The target is a DUF3606 domain-containing protein from Methylobacteriaceae.

Target sequence: MADERSGVDGDPGGDPTAVVMREPRDRAYWARRFEVPVEQVQAAVEAVGPDPAQVAAHLGKPWPYEASGIV

Starting binder: SNSSSAAAALAGFDVEKAVATLRKALKEYGVEESIIDDAVKSLRKVKSPILKVRFKTKKGTHTEDVNIKGRSPYSVAYDIALYVFDALEAEAAQ

Co-folded model of the target and the binder:
Amino acid sequence: MADERSGVDGDPGGDPTAVVMREPRDRAYWARRFEVPVEQVQAAVEAVGPDPAQVAAHLGKPWPYEASGIV
Amino acid sequence: SNSSSAAAALAGFDVEKAVATLRKALKEYGVEESIIDDAVKSLRKVKSPILKVRFKTKKGTHTEDVNIKGRSPYSVAYDIALYVFDALEAEAAQ
């Protein structure tokens, strides 16, 4: 009960483990992360499920999608 | 603006696409129209690679700087939307 989130948040510096699109905040987060319209992320999740690596692959992007080291 | 470095940085930034994206994201969340209008107005006033977003809620005025240089209109719009969501959720919690 000490953590504010029970299923998603274990590491504030790490990436979420699933592409959750249920709430508008979640949709905005992933659309920002992948730098595409929400509709493209939604279509990717529908096509391949919520695994971030599979969603990224569907969008033609590496995973982790890194601003940090890979352009 | 013109042929200055600020104008060159803004030349590739599609303000209208960012505005449309931002409105849609904020409406989906249920943000009040006055707040949406504030955020959109800030975005349309961009004149440098640092965009100053300002909006007013029942608890006060929020201001945030957003770097738009080299970013897609989607990335910028959703970054602004997330800032608005965070501010509203924080106000609701306190």

The structures and binding effects described here are model predictions, and experiments might show something different.

## Design 1

What follows from E28Y and Y74N together? The binder's E28, on helix 2, forms a salt bridge with target R27, while its Y74, on helix 4, rests against target V36 and P37.

Prediction: Affinity is far lower than for the starting binder, which remains the current lead. No reliable binding arrangement emerges. Losing the charge pair, the ring's packing or both could be responsible.

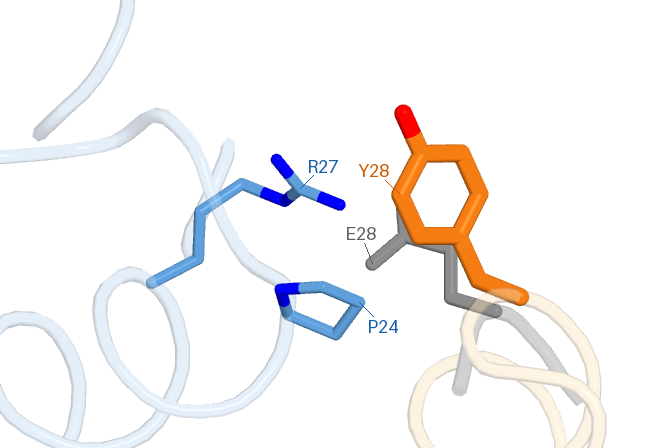
E28Y, overlaid on the earlier pose near target P24 and R27, with the old side chain gray, the new one orange and target residues blue. Each close-up shows one of several predicted models, with close polar atoms joined by dashes; the text goes by what most predictions agree on, which may be fewer bonds.

## Design 2

The binder's F85, on helix 4, lies against target R25. What does F85W do?

Prediction: The edit is predicted to impair binding, and the binder's placement becomes uncertain. Tryptophan is still aromatic, but its double ring may be too bulky here.

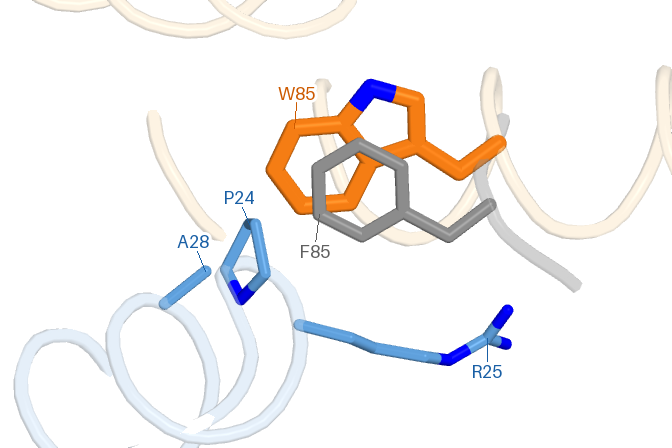
F85W with target P24, R25 and A28.

## Design 3

How do Y74W and L82Y fare? The binder's Y74 touches target V36 and P37, and its L82, on helix 4, nestles among target R25, A28, Y29 and R32.

Prediction: Affinity is much lower, with no dependable model of the complex. Both side chains grow, so crowding is plausible at either site.

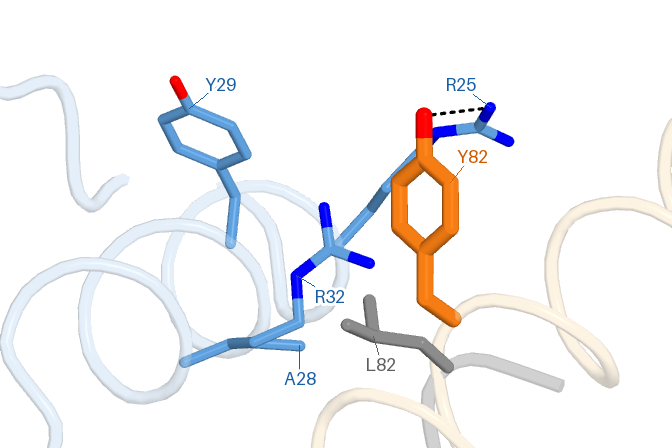
L82Y among target R25, A28, Y29 and R32.

## Design 4

What if Y74F and L82F put phenylalanine against those same two target patches?

Prediction: The pair is predicted to impair binding severely, leaving the new contacts unclear. A rigid ring may fit poorly in leucine's place, although the hydroxyl lost from position 74 could also matter.

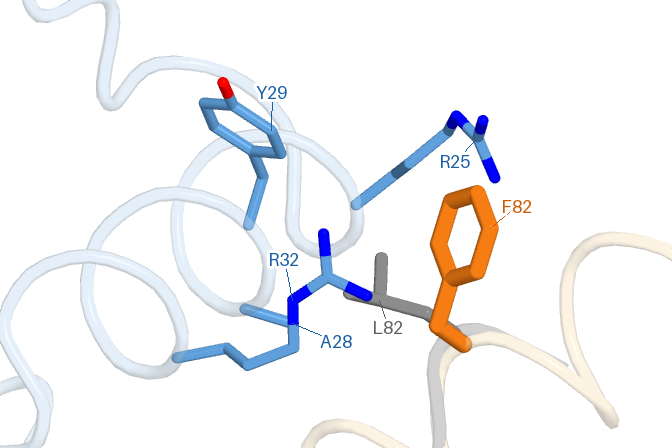
L82F, overlaid on the earlier pose, with target R25, A28, Y29 and R32.

## Design 5

F85L replaces the binder's ring beside target R25 with a branched hydrocarbon. How does binding respond?

Prediction: Affinity is far lower, and the binder cannot be placed reliably. Hydrophobicity alone seems insufficient, perhaps because a flat ring offers arginine a better surface.

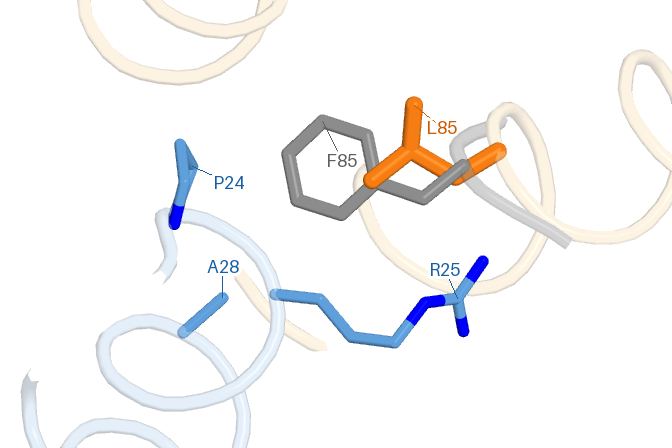
F85L with target P24, R25 and A28.

## Design 6

What happens when L82D puts an acid where the binder's leucine meets target R25, A28, Y29 and R32?

Prediction: This is predicted to impair binding greatly, and no trustworthy arrangement is found. The nearby arginines probably cannot repay the cost of partly burying a charge and losing leucine's packing.

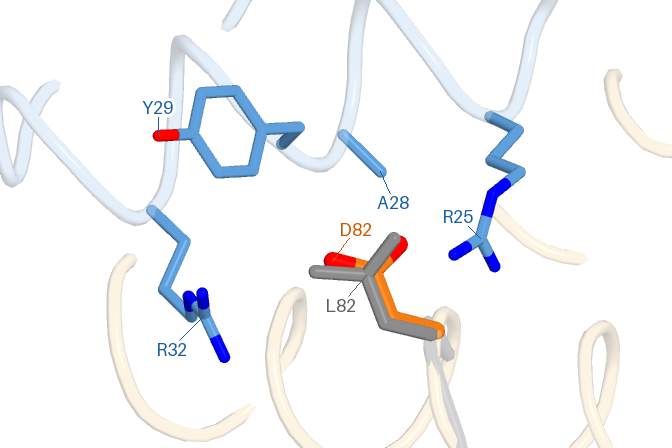
L82D, overlaid on the earlier pose, with target R25, A28, Y29 and R32.

## Design 7

On helix 4, the binder's Y78 touches target A28, A31, R32, P37 and V38 and hydrogen-bonds to the V38 backbone, while its F85 meets target R25. What comes of Y78E with F85N?

Prediction: Affinity is much lower, and the complex is uncertain. Two rings give way to smaller polar groups, likely removing much of the packing, though their effects cannot be separated.

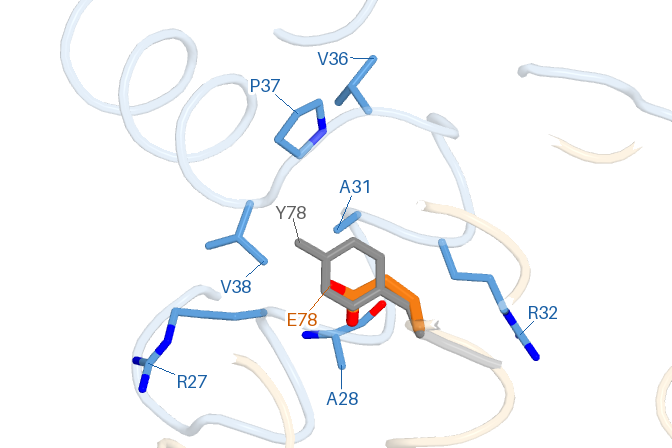
Y78E, overlaid on the earlier pose, with target R27, A28, A31, R32, V36, P37 and V38.

## Design 8

What do Y29M and D79E do together? The binder's Y29, on helix 2, touches target P24, and its D79, on helix 4, lies against target R32 in a salt bridge.

Prediction: They are predicted to improve binding, and both enter the current lead. M29 still touches target P24, and E79 keeps the bridge. Flexible methionine or longer glutamate may fit more comfortably, but the contacts do not explain the gain.

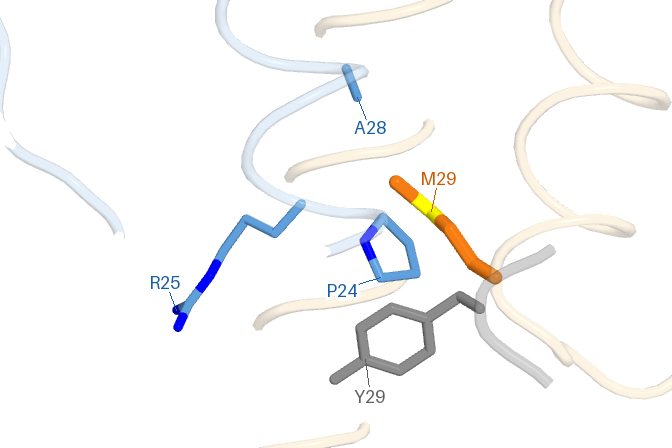
Y29M with target P24, R25 and A28.

## Design 9

The binder's Y74 leans on target V36 and P37. What is the effect of Y74K?

Prediction: Affinity is far lower than for the current lead, with no convincing placement. This lone edit suggests that the nonpolar patch suits tyrosine's ring better than a flexible, charged chain.

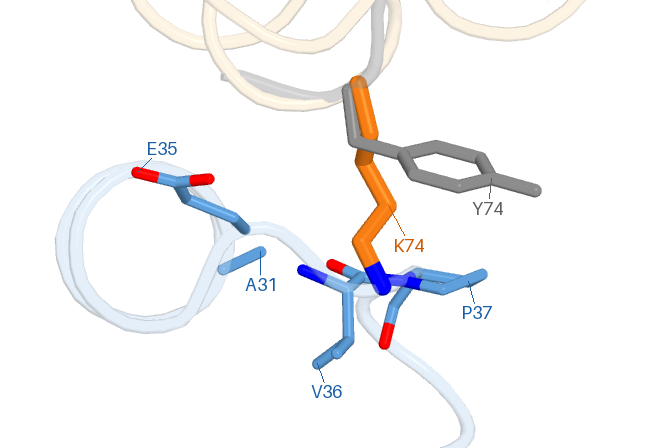
Y74K, overlaid on the earlier pose, with target A31, E35, V36 and P37.

## Design 10

The binder's K17, on helix 2, has no consistent contact with the target. What does K17I do?

Prediction: Affinity is essentially unchanged, and the edit is not kept. Isoleucine finds no lasting target partner either, which probably explains the result.

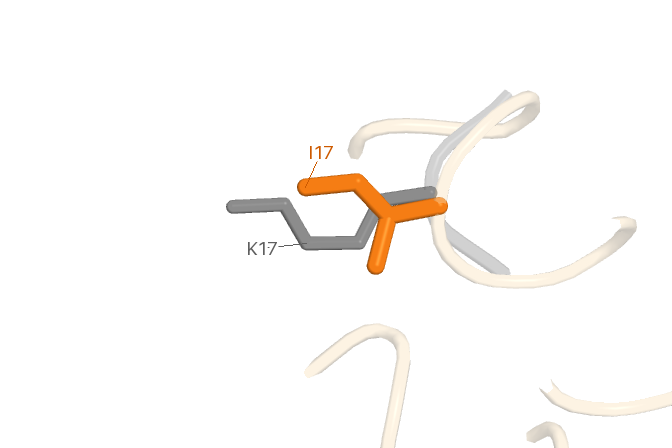
K17I, with no target residue close enough to draw.

## Design 11

How does S75Y fare on helix 4, where the binder's small serine touches target E35?

Prediction: Affinity is higher, and this design becomes the current lead. Y75 keeps the contact with target E35 and also reaches target R32. Its ring likely covers surface that serine is too short to reach.

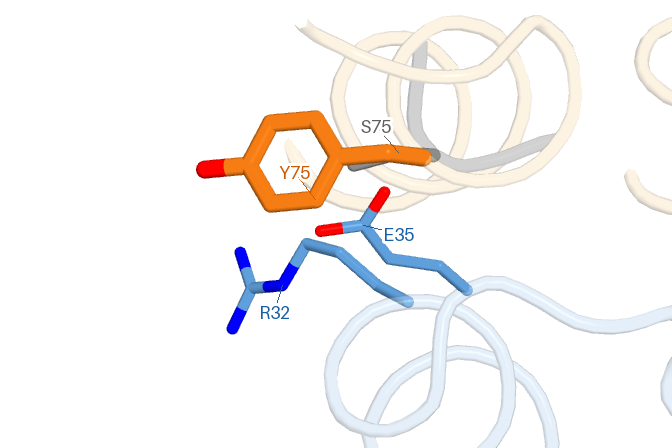
S75Y with target R32 and E35.

## Design 12

What if F85Q swaps the binder's ring against target R25 for an amide?

Prediction: The swap is predicted to impair binding. Q85 still touches target R25, and the binder's E89 gains a salt bridge to that arginine, but these apparently do not make up for the ring.

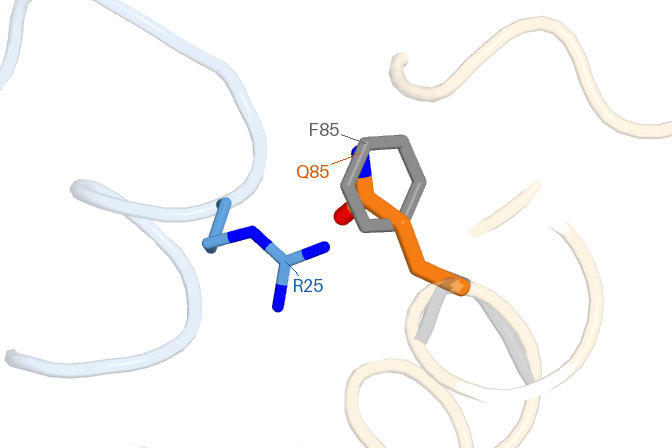
F85Q beside target R25, with the old binder overlaid on the new pose.

## Design 13

In the current lead, L82 contacts target R25, A28 and R32, and F85 contacts target R25. What follows from L82I with F85P?

Prediction: Affinity is far lower, and the binder shifts position. I82 now meets target A28, Y29 and R32, while P85 only grazes target R25. Proline may distort helix 4 besides removing the ring, though isoleucine could contribute too.

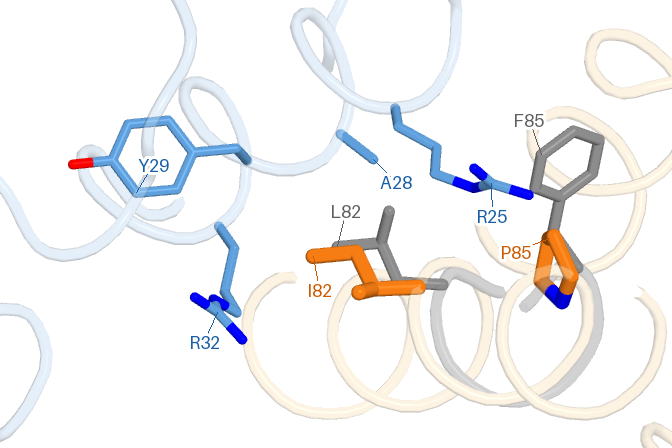
L82I and F85P with target R25, A28, Y29 and R32.

## Design 14

How do K24E and Y78D affect binding? The binder's K24, on helix 2, pairs with target E39, while its Y78 spans target A28, A31, R32, P37 and V38 and bonds to the V38 backbone.

Prediction: They are predicted to impair binding sharply, and no reliable complex results. E24 may repel target E39, and aspartate probably cannot replace tyrosine's broad packing. Either edit could account for the loss.

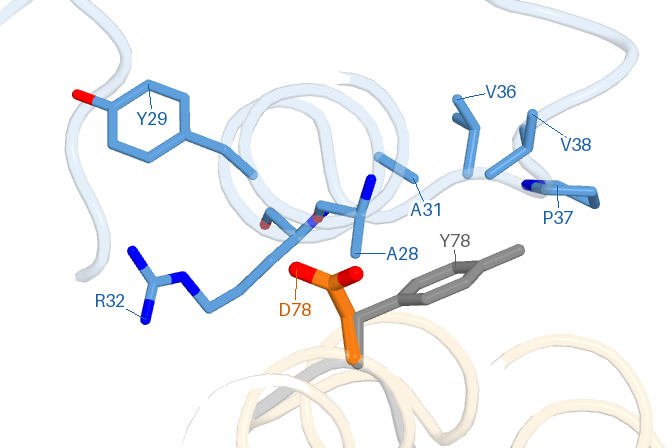
Y78D, overlaid on the earlier pose, with target A28, Y29, A31, R32, V36, P37 and V38.

## Design 15

In the current lead, E28 sits near the similarly charged target E39, and E79 rests against target R32 in a salt bridge. What do E28D and E79T bring?

Prediction: Affinity is about the same, so neither edit is kept. D28 forms a salt bridge with target R27, while T79 hardly reaches target R32. One bridge gained may offset another lost.

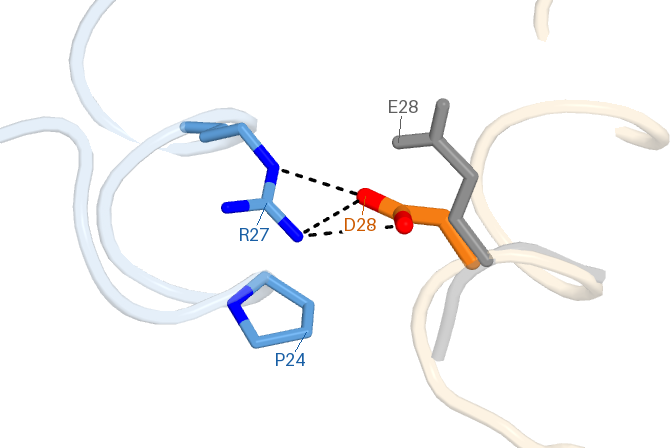
E28D with target P24 and R27.

## Design 16

F85Y adds a hydroxyl to the binder's ring against target R25. How does binding respond?

Prediction: Affinity is roughly unchanged, and the current lead retains F85. Y85 makes the same contact, suggesting that the shared six-membered ring is what counts.

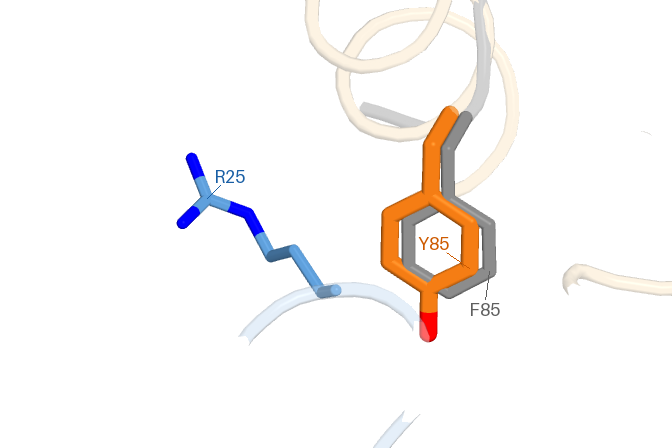
F85Y beside target R25.

## Design 17

The binder's Y75 lies across target R32 and E35. What is the effect of Y75W?

Prediction: The edit is predicted to improve binding and joins the current lead. W75 touches the same two residues, so the gain may come from its broader ring covering them more fully.

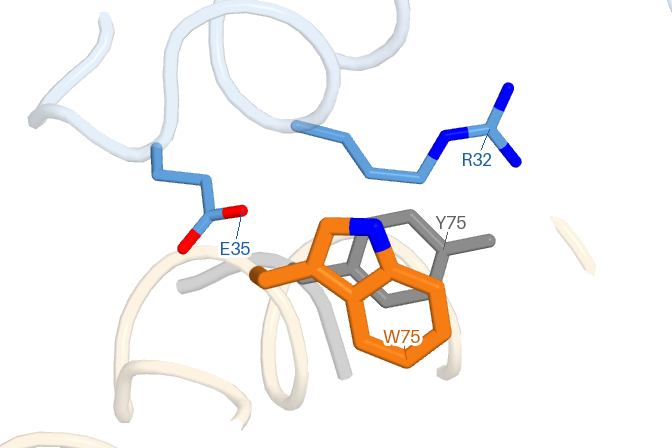
Y75W with target R32 and E35.

## What does this target want from a binder?

Design 17 is the best overall. It carries Y29M, S75W and D79E relative to the starting binder, and its predicted affinity is far higher, with a confidently modelled interface.

Final binder: SNSSSAAAALAGFDVEKAVATLRKALKEMGVEESIIDDAVKSLRKVKSPILKVRFKTKKGTHTEDVNIKGRSPYWVAYEIALYVFDALEAEAAQ

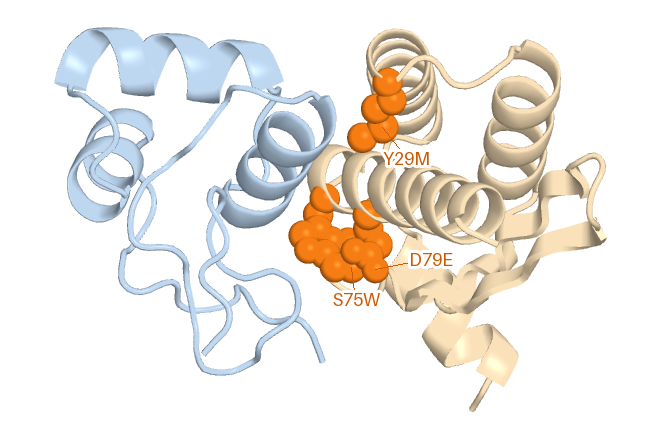
The final complex, with the target pale blue, the binder pale orange and side chains that differ from the start as orange spheres.

The predictions favor an interface carried by aromatic and nonpolar side chains on the binder's helix 4. Tyrosine at 78 supplies broad packing and a hydrogen bond to the target's V38 backbone, and tyrosine at 74 covers target V36 and P37. Position 75 favors a large ring, ideally tryptophan, against target R32 and E35. Leucine suits 82, and phenylalanine or tyrosine suits 85, beside target R25.

Around this core, the favored model pairs binder K24, E79 and D86 with target E39, R32 and R25, respectively. Binder S72 hydrogen-bonds to target E35, and binder M29 touches target P24. No design isolates the value of these contacts.

The predictions argue against lysine at binder position 74, aspartate at 82, and tryptophan or a nonaromatic residue at 85. Rings at 82 and acids at 78 also look best avoided, although that evidence comes only from paired edits.